The target is an HNH domain-containing protein from Salinivirgaceae, possibly just one of its domains.

Target sequence: MNNFKCPKCDAYLNICDQIVLAAENEIGQHGLILLHQELGNYTVDFHEKFNVTQGEKLKLYCPACHKNLTSHKTDELAHIVMEDEDGTPFEIHFSKTKGEEATYKIEGKSVEYYGISHPKYLNFFNLSAIK

Starting antibody Fv, with heavy (H:) and light (L:) chains each numbered sequentially: VH: QVQLQQSGAELVKPGASVKLSCKASGYDDTDSFFYWVKQRPGQGLEWIGEINFENGKTNFNEKFKSKATLTVDKSSSTAYMQLSSLTSEDSAVYYCTRGFHFAYWGQGTLVTVSA VL: DIQMTQSPASLSVSVGETVTITCRASENIFFGVAWYQQKQGKSPQLLVYAAQNLRDGVPSRFSGSGSGTQYSLKINSLQSEDFGSYYCQHYLFTQLTFGGGTKLEIK

A model of the two together, with the target as the first chain:
């Protein structure tokens, strides 16, 4: 079972079998979003009154320290830490945009990518899309 | 880290208004909001409302919509709350907070409404 | 508006006892619950976020649990420094509501 952590305060982001983040939508509503813990699974849960439309870019925060989770690679991505069962840490960068399926798992120079939109941000990780 | 310094205690008469301030200092990469909370002596906490300091948009607990006015001065990182038409029910400690689930709290400002 | 009903309103307990405080929401709030501790004369302090996650520095004798409309804060083996008031709060969307509070007093 993988653990997910805030890169700034090390708080665990796991809740049951999901990842919990604090979010702000474009109209200024605050809410929690619950992400699927399996990389490449873009199922998301949130309260029906927290309106998120397709294509909307969310602001994402740690639910513990409430610091901004924007990736240092680009403002389009969020950044969290994943630890595998052996305690090996990985950087997880993923799109903050609803419906944009792009996720990057990083260990040192090694990058795995997920989602149909993954080519969009490869240049921020010193990688080129393979033709 | 974020520090919130609130203005000093206020002694005011019924029917008057008072304006409280909350100045943020230190590194602050949390959300864009200041939040305000009321606590009457010996009683619980009540959320009053919030203001986005980037664009001035507000959101209120319905109970306080006509009582409180929120403003910000972005250049000084200071949020303000004005309470109008004061009654004894408005005597309380008022807190400002930062962070979506109130991670950072000011020290509180005591408002006493007395004839 | 989402209502938060917190119980009990007060407890008189001894050091070493186990305490459970409950909070019920009028609708599903999807783990959007925080728990706060307020010691007399002090500002409230966040203990638990997202229903079950402890803030850094909070002793492991504290735990949060629940889902849907029912949430609890449990204190195992109560210590003398744990006396004070406890509040739950939902923060799922733009309307925020605190529970009525629980005053925890030494017997």
């Amino acid at each position: 079972m993988n653990n997910f952590k805030c890169p700034k305060c090390d708080a665990y982001l796991n809740i049951c079998d999901q990842i919990v983040l604090a979010a702000e939508n474009e109209i200024g509503q605050h809410g929690l979003i619950l992400l699927h813990q399996e990389l490449g699974n873009y199922t998301v849960d949130f309260h029906e009154k927290f309106n998120v439309t397709q294509g909307e870019k969310l602001k994402l925060y740690c639910p513990a320290c409430h610091k901004n989770l924007t990736s240092h690679k680009t403002d389009e991505l969020a950044h969290i830490v994943m630890e595998d069962e052996d305690g090996t840490p990985f950087e997880i960068h993923f799109s903050k945009t609803k419906g944009e399926e792009a996720t990057y798992k990083i260990e040192g120079k090694s990058v795995e990518y997920y989602g149909i939109s993954h080519p969009k941000y490869l240049n921020f990780f010193n990688l080129s899309a393979i033709k | 880290q974020v520090q919130l310094q609130q203005s000093g205690a206020e002694l005011v008469k019924p029917g008057a208004s008072v304006k409280l301030s909350c100045k943020a200092s230190g590194y602050d990469d949390t959300d864009s909001f200041f939040y305000w909370v009321k606590q009457r002596p010996g009683q619980g906490l009540e959320w009053i409302g919030e203001i986005n300091f980037e664009n001035g948009k507000t959101n209120f607990n319905e109970k306080f919509k006509s009582k409180a006015t929120l403003t910000v001065d972005k250049s000084s990182s200071t949020a303000y709350m004005q309470l109008s038409s004061l009654t004894s029910e408005d005597s309380a400690v008022y807190y400002c907070t930062r962070g979506f689930h109130f991670a950072y709290w000011g020290q509180g400002t005591l408002v006493t409404v007395s004839a | 508006d989402i209502q938060m009903t917190q119980s009990p309103a007060s407890l008189s307990v001894s050091v070493g006892e186990t305490v459970t405080i409950t909070c019920r929401a009028s609708e599903n709030i999807f783990f959007g619950v925080a728990w706060y501790q307020q010691k007399q004369g002090k500002s409230p302090q966040l203990l638990v976020y997202a229903a079950q996650n402890l803030r850094d520095g909070v002793p492991s004798r504290f735990s949060g649990s629940g889902s849907g409309t029912q949430y609890s804060l449990k204190i195992n083996s109560l210590q003398s420094e744990d006396f004070g008031s406890y509040y739950c709060q939902h923060y799922l969307f733009t309307q925020l509501t605190f529970g009525g509070g629980t005053k925890l007093e030494i017997k």

Every structure here is a computed model, and every binding outcome is a prediction drawn from those models rather than a measurement.

True or false: H:F33D, H:F100V, L:F30W and L:G32V together cost the starting design some binding? True, and the predicted loss is large. In the start, H:F33 lies against target E24 and H30, H:F100 against A22, H30, G31 and H66, and L:F30 against F46 and H47, while L:G32 grazes L32. The variant cannot be placed reliably. Losing two heavy-chain rings may hurt, but no single substitution can be blamed.

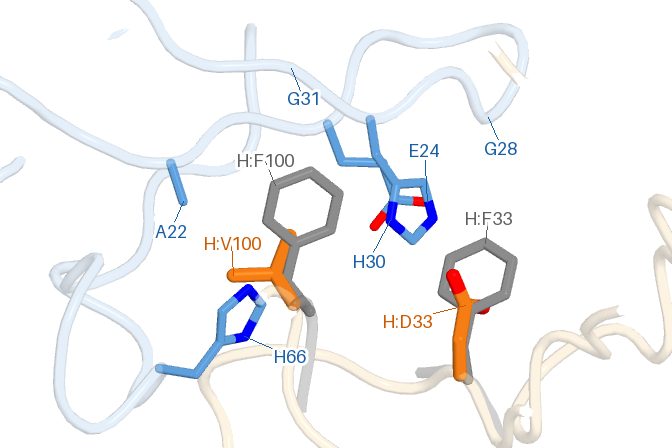
H:F100V and H:F33D laid onto the earlier pose near target A22, E24, H30 and H66, with old side chains gray, new ones orange and target residues blue. The close-ups each come from a single predicted structure, whose polar contacts are dashed; only those that persist from model to model count as bonds in the text.

What does H:E50L do to the interaction? It loosens it sharply in the prediction, so the start remains the incumbent, the best design so far. This CDR-H2 glutamate only brushes target G28 and H30, and the leucine version has no dependable pose. Such light contacts don't explain so large a loss.

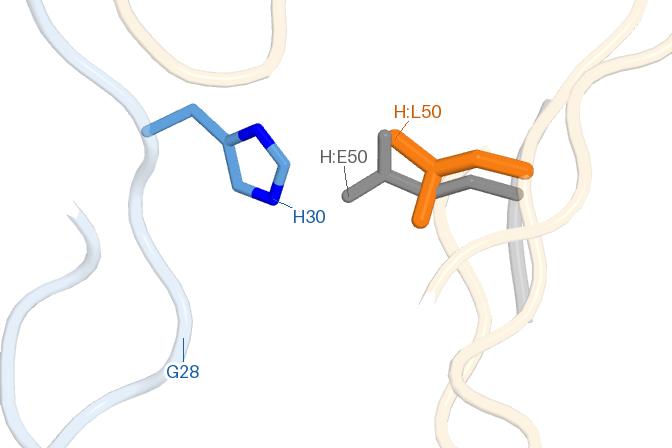
H:E50L beside target G28 and H30.

Does L:F93R weaken binding? Yes, it is predicted to. In CDR-L3, L:F93 makes a backbone hydrogen bond with target H30 and rests against H47 and K49. The arginine's placement is uncertain, but a positive charge is plausibly unwelcome beside that lysine.

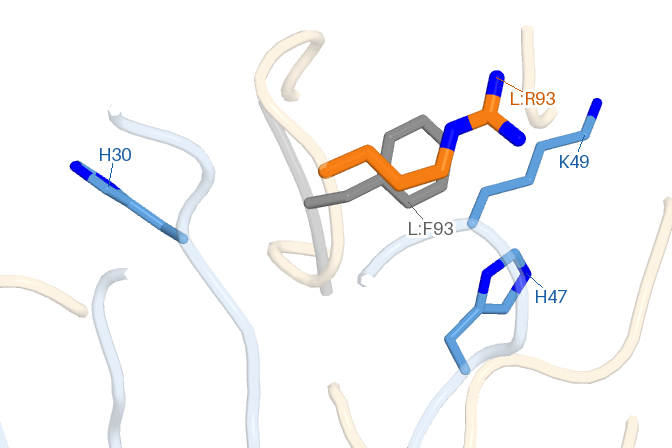
L:F93R with target H30, H47 and K49.

True or false: H:F100L, H:Y104F, L:F30N and L:Y49N change binding very little? False; predicted binding deteriorates badly. The design removes the rings at H:100 and L:30, along with the framework tyrosine that meets target P63 and A64. H:Y104 hardly reaches C65. No trustworthy complex emerges, though lost aromatic surface is a reasonable suspect.

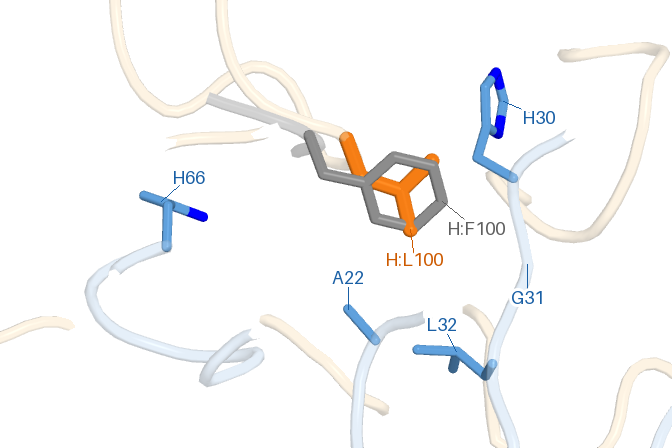
H:F100L among target A22, H30, G31, L32 and H66.

Is a design with H:T30Q, L:N28S, L:G32W and L:N53W worth synthesizing for tighter binding? No, it is expected to bind worse. In the incumbent, H:T30 touches target H66, the backbone of L:N28 bonds to H47, and L:N53 bonds to the backbone of Y12 and N14. Two tryptophans in place of small residues could crowd the interface, but the model is too uncertain to show it.

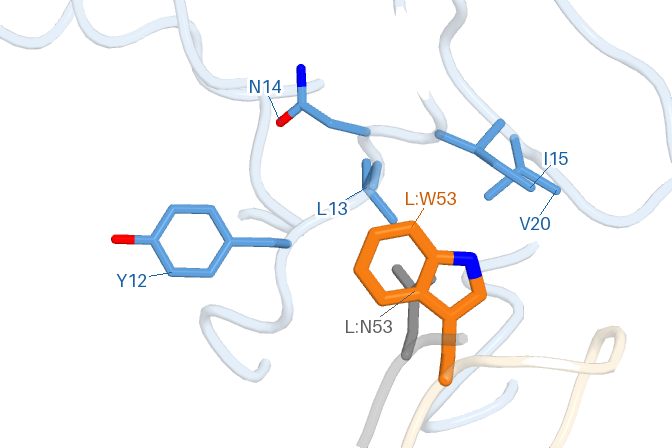
L:N53W near target Y12, N14 and I15.

Does L:E27W compromise binding? Yes, severely, by prediction. This CDR-L1 glutamate hydrogen-bonds to target H47 and forms a salt bridge with K49. Tryptophan has no charge to offer the lysine and is much bulkier, which may be why the variant finds no settled position.

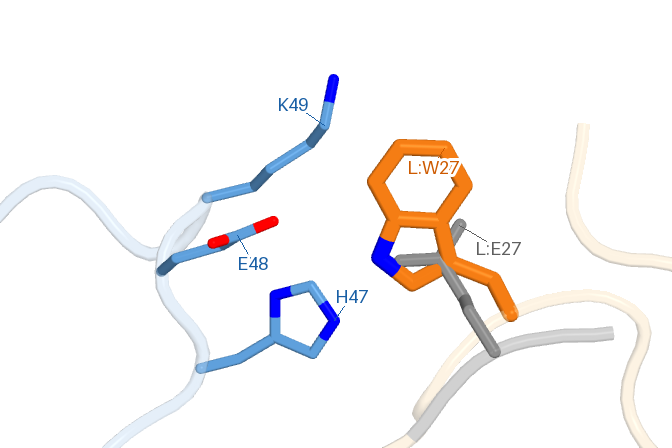
L:E27W beside target H47, E48 and K49.

True or false: L:F30L costs the binder some of its grip? False; it gains predicted binding and becomes the incumbent. The phenylalanine touches target F46 and H47, whereas leucine keeps only F46. Meanwhile, new backbone hydrogen bonds join L:L92 to target L32 and L:T94 to target H30. The smaller side chain may let CDR-L3 settle against that target strand.

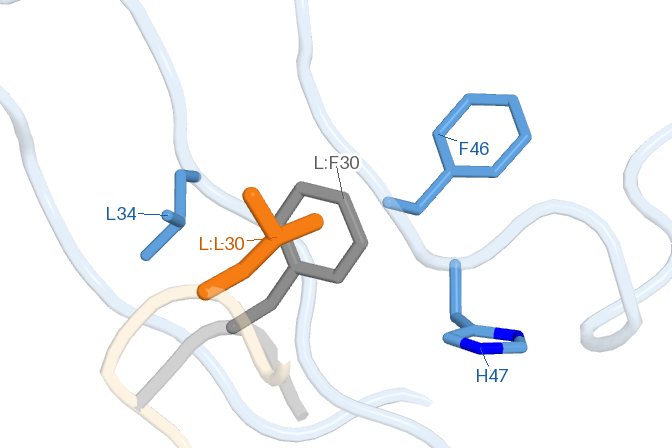
L:F30L with target L34, F46 and H47.

What do H:T30N, H:E50H, L:E27T and L:Y49Q do to the interaction? They loosen it greatly in the prediction. In the new incumbent, H:T30 touches target H66, H:E50 hydrogen-bonds to H30 and L:E27 to H47, while L:Y49 bonds to the Y12 backbone and covers P63 and A64. Several polar contacts are put at risk together, and without a credible pose their shares stay unknown.

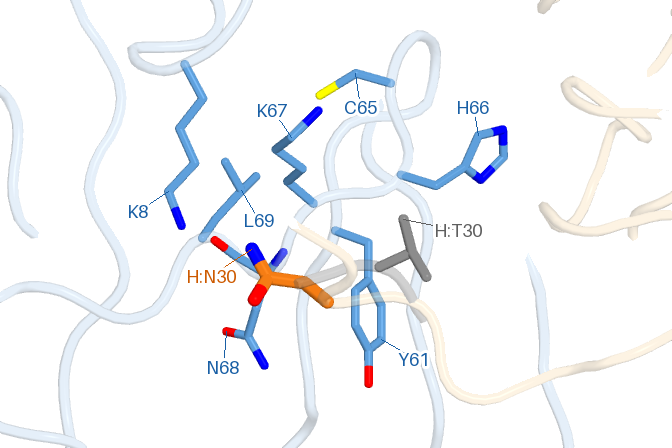
H:T30N laid onto the earlier pose near target Y61, H66 and K67.

Does L:F31L weaken binding? Yes, the predicted drop is steep. This CDR-L1 ring covers a hydrophobic patch formed by target I15, C16 and L34. Leucine may cover too little of it in this design, although the variant's geometry is unresolved.

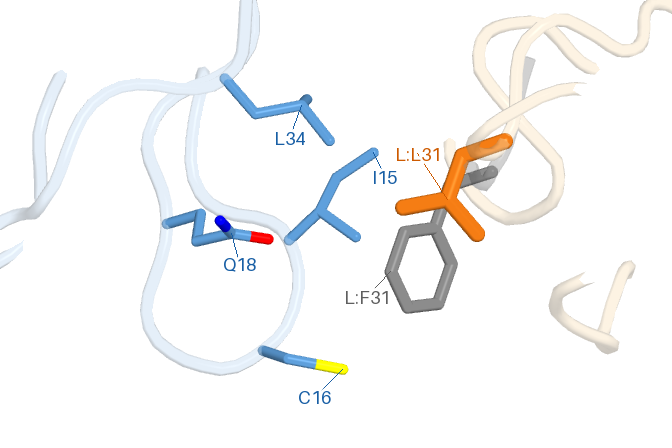
L:F31L facing target I15, C16 and L34.

True or false: H:F33P, L:N53L, L:L92V and L:F93Y leave binding about where it is? False; predicted binding improves greatly, and all four are carried forward. H:P33 keeps target H30 but gives up E24. L:L53 trades a hydrogen bond to the N14 backbone for hydrophobic contact with I15. L:V92 preserves the backbone bond to L32 and contact with H47, and L:Y93 adds F50 to H47 and K49.

Elsewhere, H:F100 reaches target Y61, H:A103 reaches H66 and L:I2 reaches H47, while H:Y104 and L:Y49 lose hydrogen bonds to the target backbone. Better nonpolar fit seems to outweigh the lost bonds, but the credit belongs to the set.

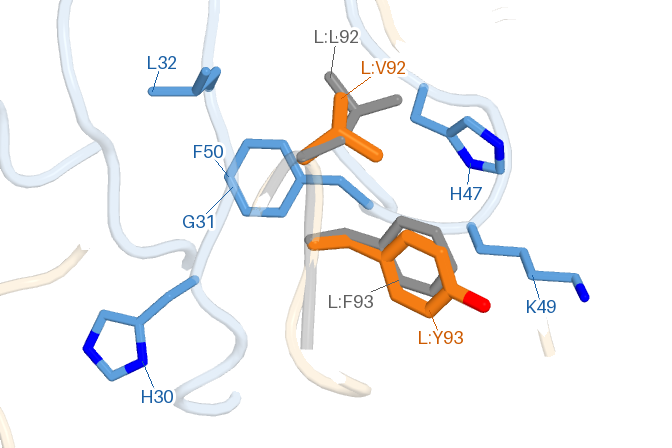
L:F93Y and L:L92V with target H30, L32, H47, K49 and F50.

Is H:F100L worth making for tighter binding? No, it is predicted to bind worse than the incumbent. This CDR-H3 phenylalanine spans target A22, H30, Y61 and H66. Leucine retains only the H30 contact and a backbone hydrogen bond to H66. Nearby, H:H101 shifts from P63 to A64 and H:A103 loses H66. Hydrophobicity alone appears insufficient without the ring's reach.

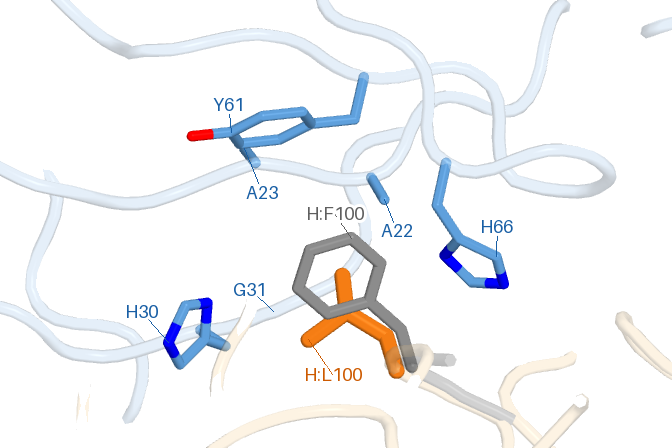
H:F100L among target A22, H30, Y61 and H66.

Do H:K57R, H:F100W, L:F31Y and L:G32D compromise binding? Yes, the prediction puts them below the incumbent. H:R57 loses the lysine's hydrogen bond to the target I27 backbone. H:W100 gains G31 and L32 but drops Y61, L:Y31 drops C16, and L:D32 puts a charge against hydrophobic L32. A new salt bridge from H:D28 to K67 comes alongside the loss of L:E27's bond to H47. Any of these trades could contribute.

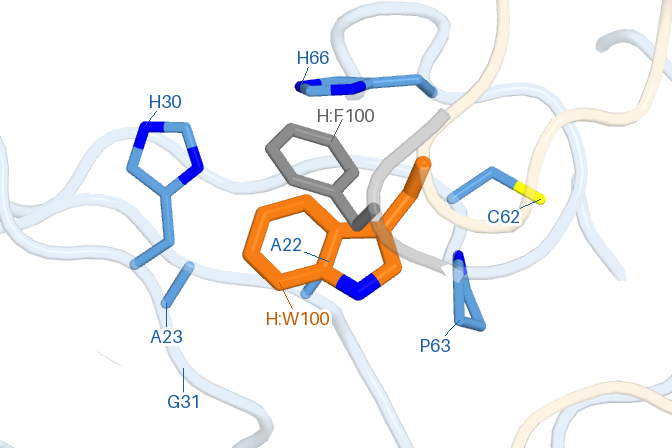
H:F100W with target A22, H30, G31 and H66.

True or false: H:F100Q costs the binder some binding? True, as modeled. Glutamine hydrogen-bonds to target H66 and the A23 backbone and still touches H30, but it gives up A22 and Y61. H:H101 and H:A103 also lose contact with H66. Together with the leucine result, this suggests that the site values a broad ring over added hydrogen bonds.

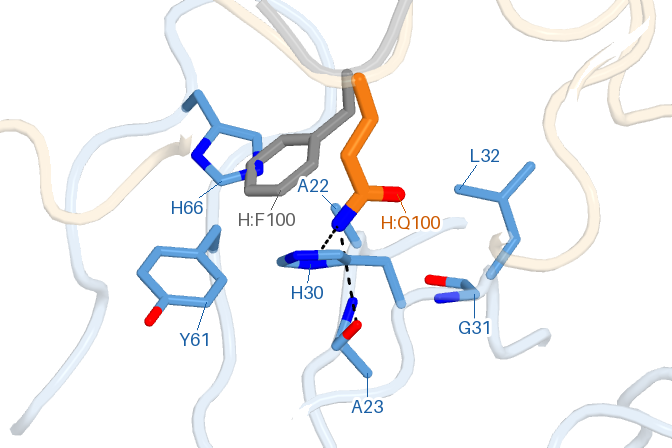
H:F100Q near target A22, A23, H30, Y61 and H66.

What do L:E27P, L:L30Q, L:F31W and L:V92I do to the interaction? They are predicted to loosen it drastically, and no clear pose results. Proline cannot reproduce the glutamate's bond to target H47, glutamine brings a polar group to F46, and tryptophan adds bulk at the I15 patch. Isoleucine also enlarges the residue that pairs with target L32. The cause can't be narrowed further.

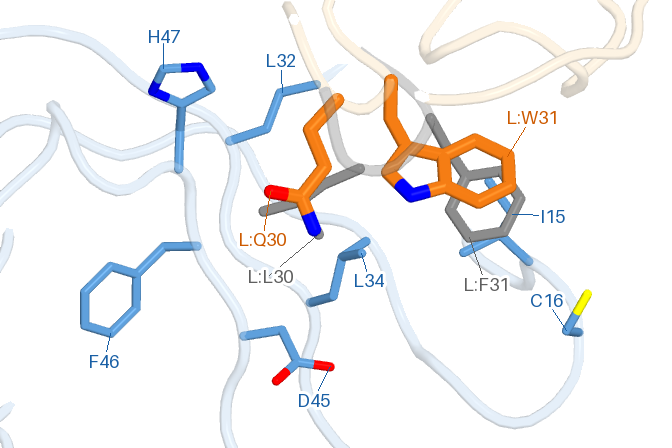
L:F31W and L:L30Q near target I15, C16, L34 and F46.

Do H:S32T, H:A103D, L:F31L and L:T94D weaken binding? No, they strengthen it in the prediction, making this the incumbent. H:T32 reaches target H66, which serine does not steadily touch, and H:D103 adds a hydrogen bond to that same histidine. L:D94 keeps the bonds to the H30 backbone and now rests against Q29 and H30. H:D28 forms a salt bridge with K67 as H:D29 lets go of it.

L:L31 keeps only I15, losing C16 and L34. This substitution fares badly alone in an earlier background, so the other changes may compensate for it or alter what the position needs.

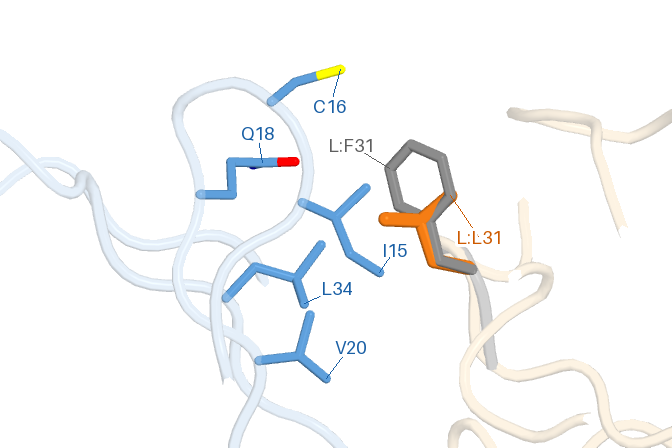
L:F31L with target I15, C16, Q18 and L34.

True or false: H:F100I, L:L30P, L:L53F and L:Y93F make little difference? False; predicted binding falls a long way. The design removes the ring between target A22, H30, Y61 and H66 and puts proline where leucine meets D45 and F46. It also adds bulk beside I15 and strips the hydroxyl from the residue facing H47, K49 and F50. The complex is too uncertain to inspect, but losing H:F100 fits the earlier pattern.

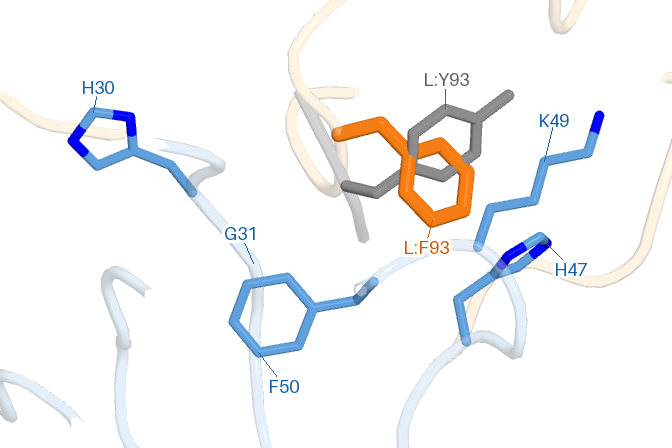
L:Y93F beside target H47, K49 and F50.

Are H:N52T, H:D103E, L:Y93H and L:D94Y worth synthesizing together? No, binding is expected to be weaker. H:T52 only skims target H30, and L:H93 keeps the tyrosine's partners. H:E103 still hydrogen-bonds to H66 but no longer nestles against it, while L:Y94 gains a bond to Q29 and loses some of its hold on H30. H:E50 gains a bond to H30, and H:K57 loses its bond to I27. The shorter aspartates may fit the histidines better, though neither is tested alone.

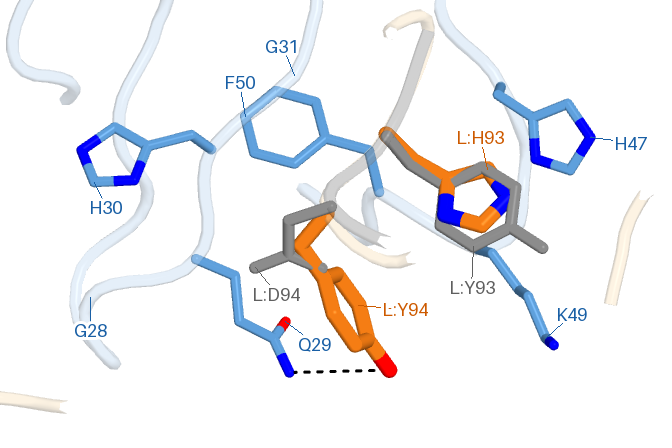
L:Y93H and L:D94Y with target Q29, H30, H47, K49 and F50.

The best design overall carries H:S32T, H:F33P, H:A103D, L:F30L, L:F31L, L:N53L, L:L92V, L:F93Y and L:T94D. It has a confidently modeled interface and is predicted to bind far better than the start.

Final sequence: VH: QVQLQQSGAELVKPGASVKLSCKASGYDDTDTPFYWVKQRPGQGLEWIGEINFENGKTNFNEKFKSKATLTVDKSSSTAYMQLSSLTSEDSAVYYCTRGFHFDYWGQGTLVTVSA VL: DIQMTQSPASLSVSVGETVTITCRASENILLGVAWYQQKQGKSPQLLVYAAQLLRDGVPSRFSGSGSGTQYSLKINSLQSEDFGSYYCQHYVYDQLTFGGGTKLEIK

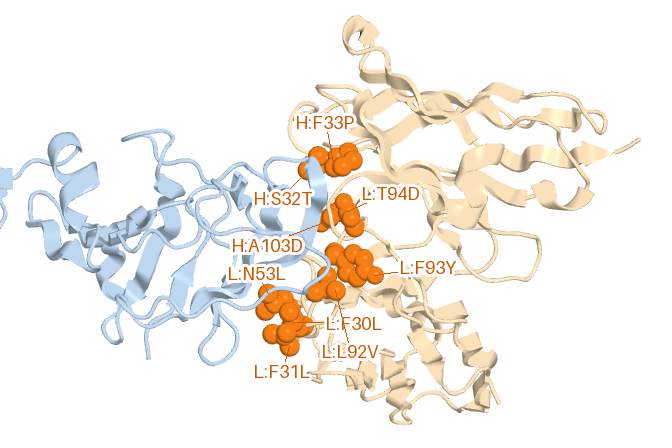
The final complex, with the target pale blue, the binder pale orange and side chains that differ from the start as orange spheres.

The predictions favor a binder built around three target histidines: H30, H47 and H66. Phenylalanine at H:100 bridges H30 and H66 while reaching A22 and Y61, and every design that replaces it does worse. Threonine at H:32 and aspartate at H:103 complete the hold on H66, with H:D28 pairing with K67 next door. In CDR-L3, L:V92 and L:D94 make backbone bonds to target L32 and H30, and tyrosine at L:93 covers H47, K49 and F50.

Around that core, the models prefer leucine to phenylalanine at L:30, against target F46, and the best design meets I15 with leucines at L:31 and L:53. Apart from L:F30L, these gains come in groups, so they are safest kept together, especially L:F31L. The predictions argue against arginine at L:93 beside K49, against swapping the glutamates at L:27 and H:50 for large nonpolar residues, and against trading the ring at H:100 for a smaller or polar side chain.